Side-chain swaps in a nanobody directed at a Bacteroidota toxin

The target was a toxin from Bacteroidota, possibly a single domain of it.

Target sequence: MVTKEVVEAFLKEFHQKLKIFSIIFRDDRGKNAQTLAELEITPKYRETVIKEIKVEDYCQGPIVDTLNHMGDMWVFGKDIKGQEVYIKISLGQENTNTICVSFHIAEYKMNYKFKGEKQ

Starting nanobody, numbered sequentially along the chain: EVQLVESGGGVVQPGGSLRLSCAASGFTVSGSYTYWYRQAAGIERELIASISRGGSTEYVDSVKGRFTISRDNSENTMYLQMNSLRAEDTGLYYCAALVLEDGIWNLYWGQGTLVTVSS

Folding the sequences together gives this model.
């Protein structure tokens, strides 16, 4: 089972790598661009949201990437303007940008494994 | 059957060095997330170092710069090199692995190896 400490280790590495190499956004289905328009937020604000992801936002992962060579993917949820937003991120390849694989309004209610838990 | 067996613990003076080993069987260390934890008397187990499946490493601040986690994929073994040891590093050291089995991530533990740093 994925523990809180395992997620904390991933986030520490992700945020450090994001600071060094920045982040790219994939939008293979157009949902990410549509979400920015629906929420009336900027790409810059989206990046701020991702920089503020915490362990309590964890929903799922790691998810093995067998097709796209982006690395394992981790799923988080955030509330933005009253809407639950699905965020899927990856460390990416060695010495390159981090990747936001998905950023869109959640299609189903998300399950937060560590939200509301006392340590 | 998944097994993790730690070795290399012992008694060392402050400022000394020690190398812990964790031999893995039943899975490949390169296909998993691997960790070192430690537990001092009367305290909960603490994650101190990690290697992601992609090979990147992270450390808690208290050991950063003094401890190095590594793995040897050909020997299916991971290591913790501990330098500049301090009395507060005394404890039981566990290796752990997050292993994907039939679509489910399971966390496995070794039995621990004792490290004592005494003046």
């Amino acid at each position: 089972m994925v523990t809180k400490e395992v997620v904390e280790a991933f986030l520490k590495e992700f945020h450090q790598k994001l600071k060094i190499f920045s982040i790219i956004f994939r939008d293979d289905r157009g949902k990410n661009a549509q979400t920015l328009a629906e929420l009336e937020i900027t790409p810059k604000y989206r990046e701020t949201v991702i920089k503020e992801i915490k362990v309590e936002d964890y929903c799922q992962g790691p998810i093995v990437d067998t097709l796209n060579h982006m690395g394992d993917m981790w799923v988080f949820g955030k509330d933005i303007k009253g809407q639950e937003v699905y965020i899927k991120i990856s460390l990416g390849q060695e010495n390159t940008n981090t990747i936001c694989v998905s950023f869109h309004i959640a299609e189903y209610k998300m399950n937060y494994k560590f939200k509301g838990e006392k340590q | 059957e998944v097994q993790l067996v730690e070795s290399g613990g012992g008694v060392v003076q402050p400022g000394g060095s020690l190398r812990l080993s964790c031999a893995a069987s039943g899975f490949t260390v390169s296909g998993s997330y691997t960790y070192w934890y430690r537990q001092a008397a009367g305290i909960e187990r603490e994650l101190i170092a990690s290697i992601s499946r992609g090979g990147s490493t992270e450390y808690v601040d208290s050991v950063k710069g003094r401890f190095t986690i590594s793995r040897d994929n050909s020997e299916n073994t991971m290591y913790l090199q501990m330098n500049s040891l301090r009395a507060e590093d005394t404890g039981l050291y566990y290796c752990a692995a997050l292993v994907l089995e039939d679509g489910i991530w399971n966390l496995y533990w070794g039995q621990g190896t004792l490290v004592t740093v005494s003046s």

All structures and binding changes described here were predicted by computation, and none was observed experimentally.

1. The first mutant carried S52A, G54N and S56F in CDR2. Binder S52 had grazed target E13, S56 had hydrogen-bonded to it, and G54 had lacked a steady partner. The swaps were predicted to strengthen binding greatly, and the mutant became the running best. F56 lay against the target helix at E13, Q16 and K17, N54 hydrogen-bonded to the backbone of target G92, and A52 brushed target E13 and L91. Binder Y35, R45 and S50 gained contacts with target A9, E5 and E13, respectively, while binder D61 lost its salt bridge to target K12. Covering the helix and securing the nearby loop probably both helped, although no swap was isolated.

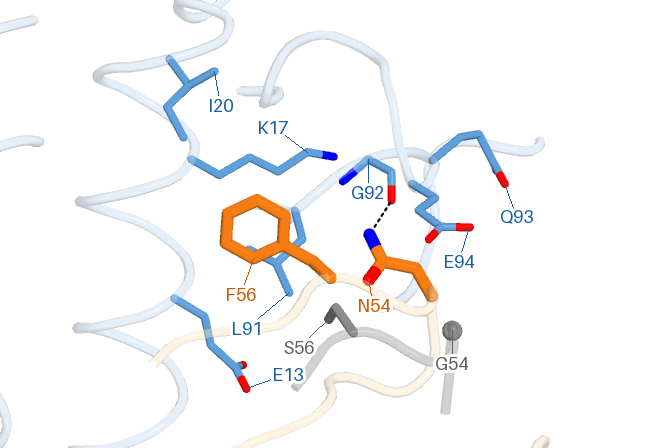
S56F and G54N near target E13, K17 and G92, with old side chains in gray, new ones in orange and target residues in blue. Each close-up shows one of several predicted models, with close polar atoms joined by dashes; the text goes by what most predictions agree on, which may be fewer bonds.

2. L107V shortened a CDR3 residue that rested on target T3 and V6. Adding it was expected to make binding tighter, and it was carried into the running best. V107 kept both partners, while binder L98 traded target V2 for W74. The smaller side chain may have let CDR3 settle more favorably.

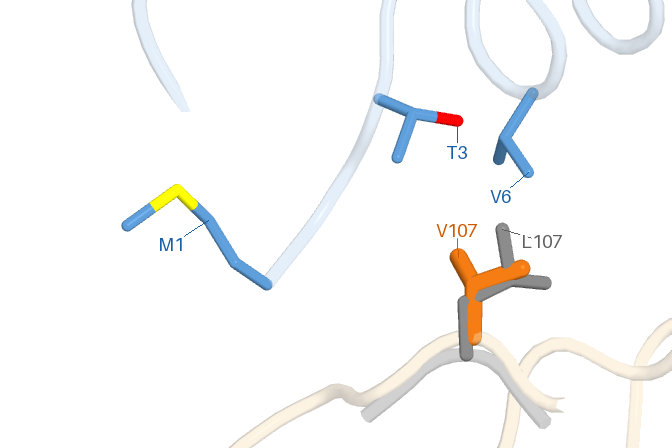
L107V beside target M1, T3 and V6.

3. A52F enlarged a residue lightly touching target E13 and L91, while N54G and F56S reverted the residues on the target's G92–E94 loop and helix. The computed verdict was a large loss. F52 packed against target A9, F10, E13 and L91, but G54 and S56 made little contact, and the gains at binder Y35, R45 and S50 disappeared. Bulk at position 52 apparently could not replace what was removed.

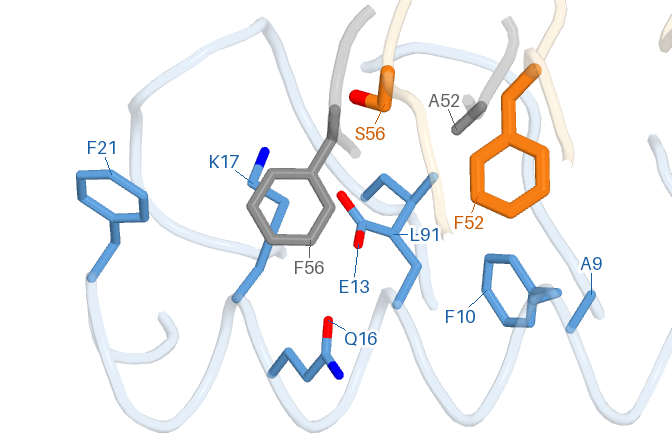
F56S and A52F among target A9, F10, E13, K17 and L91.

4. This mutant combined A52N, F56R and L100I. Binder F56 had covered target E13, Q16 and K17, whereas A52 had only skimmed target E13 and L91, and L100, in CDR3, target V64. The combination was predicted to be strongly detrimental. It could not be placed reliably on the target, so no contacts explained the result. One possibility was that arginine sat poorly beside the positive charge of target K17.

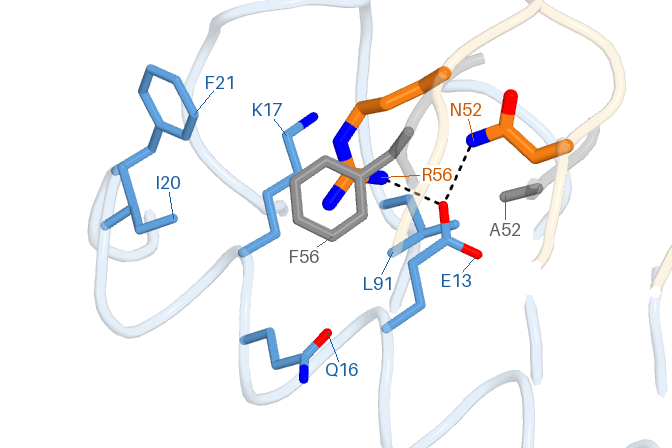
F56R and A52N near target E13, Q16, K17 and L91.

5. Y33A, L98V and W105Y shrank three residues gathered around target P62. Y33, in CDR1, had also contacted target D72 and W74; in CDR3, L98 had touched target V6 and W74, and W105 had hydrogen-bonded to the target backbone at M1 and P62. The modelled effect was much weaker binding. No dependable complex emerged, perhaps because the smaller side chains no longer enclosed the proline.

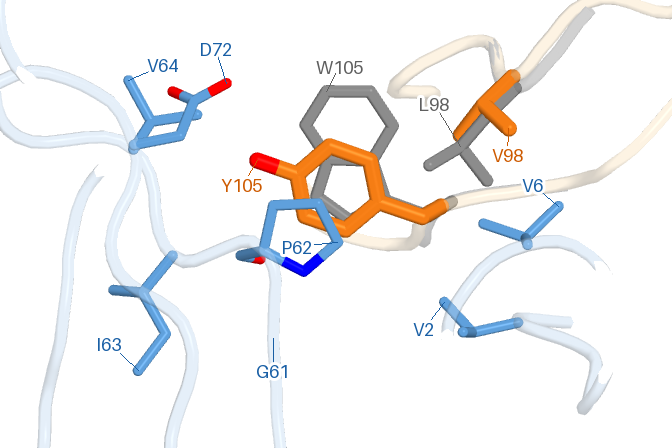
W105Y and L98V, superposed on the earlier design's pose, near target V6, P62 and V64.

6. Y35T replaced the CDR1 tyrosine lying on target V6 and A9. This swap alone was predicted to weaken binding severely. The binder's placement became uncertain, plausibly because threonine was too short to reach these small nonpolar residues of the helix.

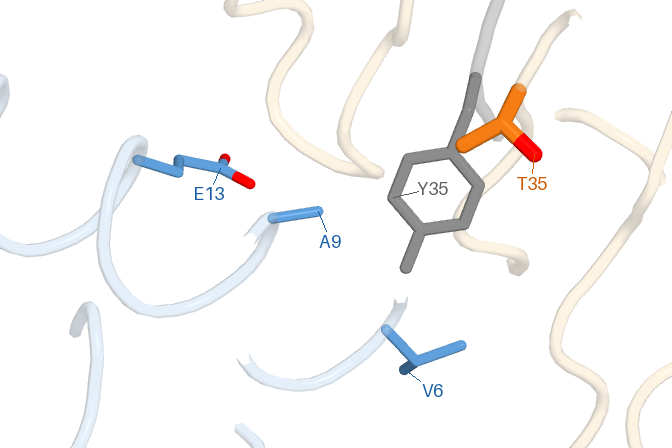
Y35T facing target V6, A9 and E13.

7. A52V altered a marginal contact with target E13 and L91, and L98N replaced the leucine set against target V6, P62 and W74. Adding the pair was expected to make binding far weaker. No reliable arrangement was found. A polar amide probably suited the leucine's nonpolar surroundings poorly, although V52 could also have contributed.

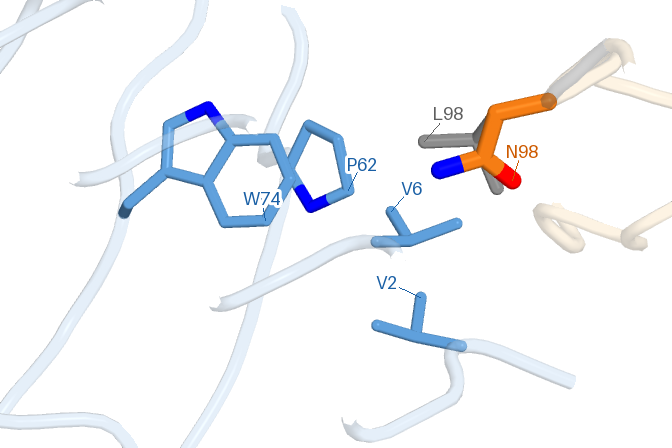
L98N, overlaid on the earlier design's pose, with target V2, V6, P62 and W74.

8. F56N exchanged the ring spanning target E13, Q16 and K17 for a small amide. The prediction was a heavy loss of affinity. N56 made only glancing contacts with target E13, K17, E94 and N95. The helix residues here have polar tips but hydrocarbon stems, which probably favored a broad nonpolar partner.

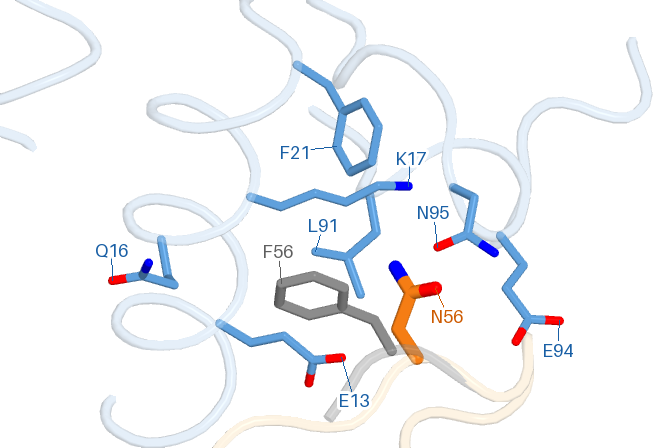
F56N with target E13, Q16, K17, E94 and N95.

9. Y35I and V107S changed two residues that shared target V6, the first also touching target A9 and the second target T3. The mutant was computed to be highly detrimental to binding. Its position on the target was unresolved, but the loss of nonpolar cover around V6 was a plausible cause.

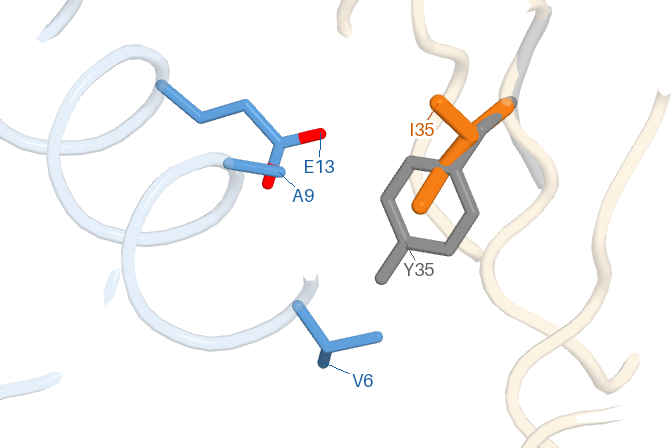
Y35I, placed in the earlier design's pose, beside target V6, A9 and E13.

10. W105V removed the indole that packed against target P62 and hydrogen-bonded to its backbone; the main chain of W105 had also paired with that of target M1. The expected effect was that binding became much weaker. No trustworthy pose remained. Valine could in principle keep the main-chain bond, so the ring's surface and hydrogen-bond donor were the likelier losses.

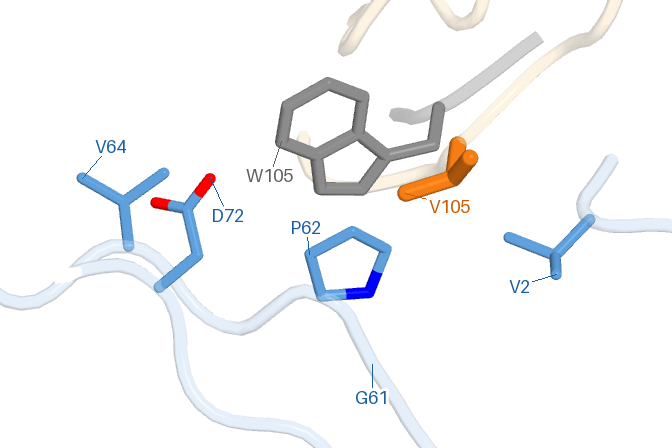
W105V, laid onto the earlier design's pose, near target G61, P62 and V64.

11. A52F, N54G and L98V were made together. Binder A52 had grazed target E13 and L91, N54 had held the target's G92–E94 loop, and L98 had met target V6, P62 and W74. The swaps were predicted to weaken binding sharply. Without a credible complex the cause stayed open, but retaining binder F56 was evidently not enough to offset them.

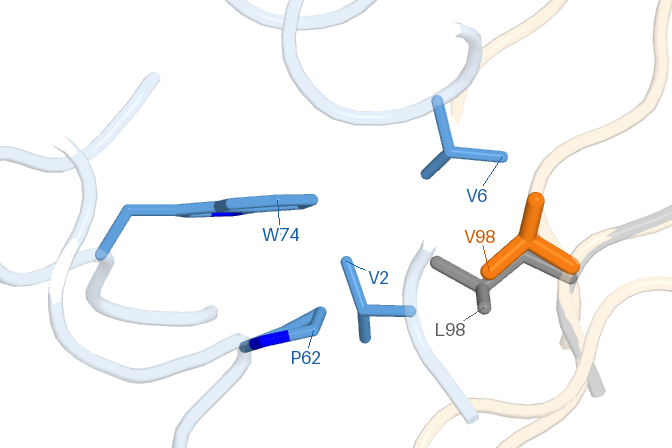
L98V, superposed on the earlier design's pose, among target V2, V6, P62 and W74.

12. Y35W enlarged the ring on target V6 and A9, and I51V trimmed a CDR2 residue just within reach of target E13. Adding both was expected to loosen binding greatly. The binding geometry could not be established. Tryptophan may have been too bulky for the tyrosine's site, though an effect of I51V was not excluded.

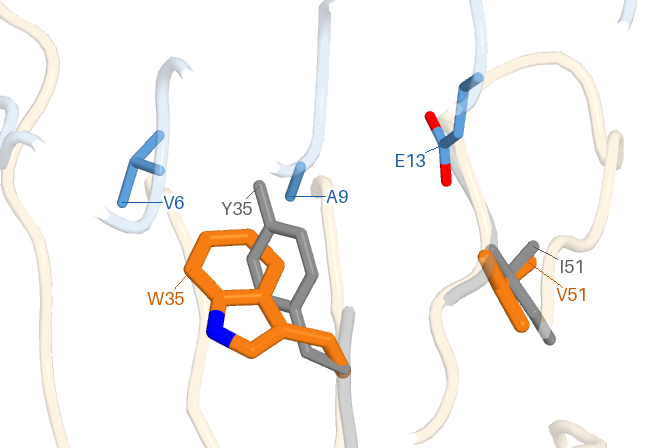
Y35W and I51V near target V6, A9 and E13.

13. This mutant carried N54M, N106V and V107M. The two asparagines had hydrogen-bonded to the target backbone at G92 and M1, respectively, and the valine had rested on target T3 and V6. The modelled verdict was a large loss. Only faint contacts remained at these sites: M54 with target G71 and Q93, V106 with target M1, and M107 with target M1 and V6. Packing shifted elsewhere, and binder R45 lost its salt bridge to target E5. The two missing hydrogen bonds probably contributed.

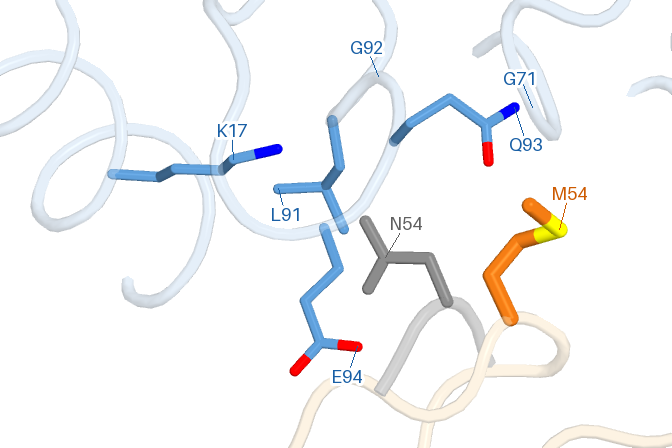
N54M beside target G71, G92, Q93 and E94.

14. Y33G removed a side chain that packed against target P62, D72 and W74 and hydrogen-bonded to D72, while L100V shortened one that merely brushed target V64. The pair was predicted to be very detrimental. No convincing pose was obtained. Y33G was the likelier cause, given the tyrosine's broader contacts, but it was not tested alone.

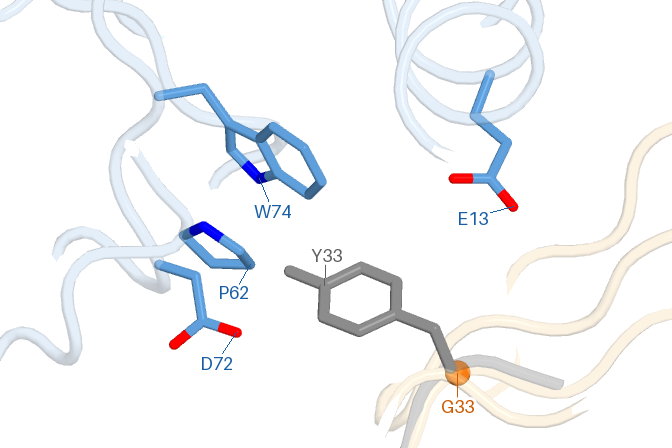
Y33G, overlaid on the earlier design's pose, with target P62, D72 and W74.

15. E58F replaced a CDR2 glutamate lying along target K12, E13 and Q16, and N106D put a charge on the CDR3 residue bonded to the backbone of target M1. The predicted effect was stronger binding, and both swaps joined the running best. Each new residue kept its predecessor's partners, and hydrogen bonds appeared between binder N54 and the target Q93 backbone, and between the binder Y59 backbone and target Q16. Phenylalanine may have covered the helix better while removing repulsion from target E13, but its share could not be separated from that of N106D.

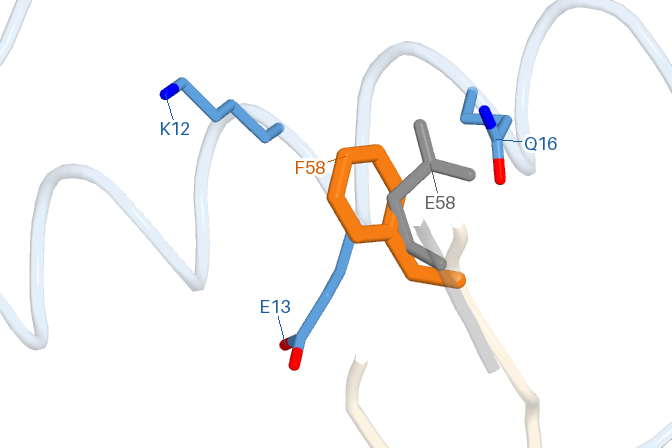
E58F against target K12, E13 and Q16.

16. L98D put a carboxylate in place of the leucine between target V6, P62 and W74. It was computed to weaken binding drastically and was not kept. The binder no longer had a well-defined position, probably because burying a charge among nonpolar groups is costly.

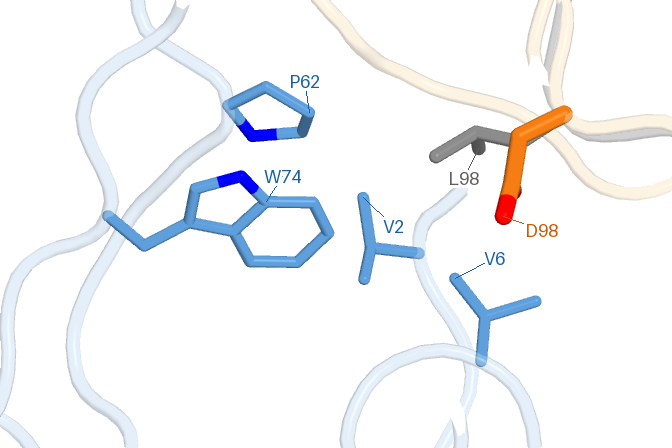
L98D, placed in the earlier design's pose, among target V2, V6, P62 and W74.

The best design overall was mutant 15, which carried S52A, G54N, S56F, E58F, N106D and L107V. Its interface was modelled with confidence, and it was predicted to bind far better than the starting nanobody.

Final sequence: EVQLVESGGGVVQPGGSLRLSCAASGFTVSGSYTYWYRQAAGIERELIASIARNGFTFYVDSVKGRFTISRDNSENTMYLQMNSLRAEDTGLYYCAALVLEDGIWDVYWGQGTLVTVSS

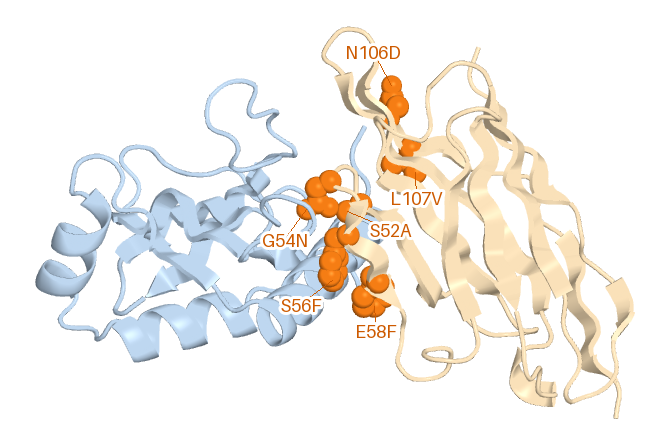
The whole final complex, with the target in pale blue, the binder in pale orange and side chains that differ from the start as orange spheres.

Along the target helix, the predictions favored aromatic binder residues: tyrosine at 35 over V6 and A9, phenylalanine at 58 over K12, E13 and Q16, and phenylalanine at 56 over E13, K17 and I20. Around target P62 they favored a cluster of binder Y33, L98 and W105, with a compact valine at 107 against target T3 and V6. Single swaps supported the choices at 35, 56, 98, 105 and 107; the others rested on combined changes.

The favored design also had polar side chains at 54 and 106 to hydrogen-bond with the backbone of target loops. Binder R45, S50 and R53, which were never varied, paired with target E5, E13 and D72, respectively. The predictions argued against small replacements for the rings at 35, 56 and 105 and against a negative charge at 98. Less directly, they also disfavored truncating Y33, enlarging Y35, making 54 and 106 nonpolar, and putting a bulkier residue in place of A52.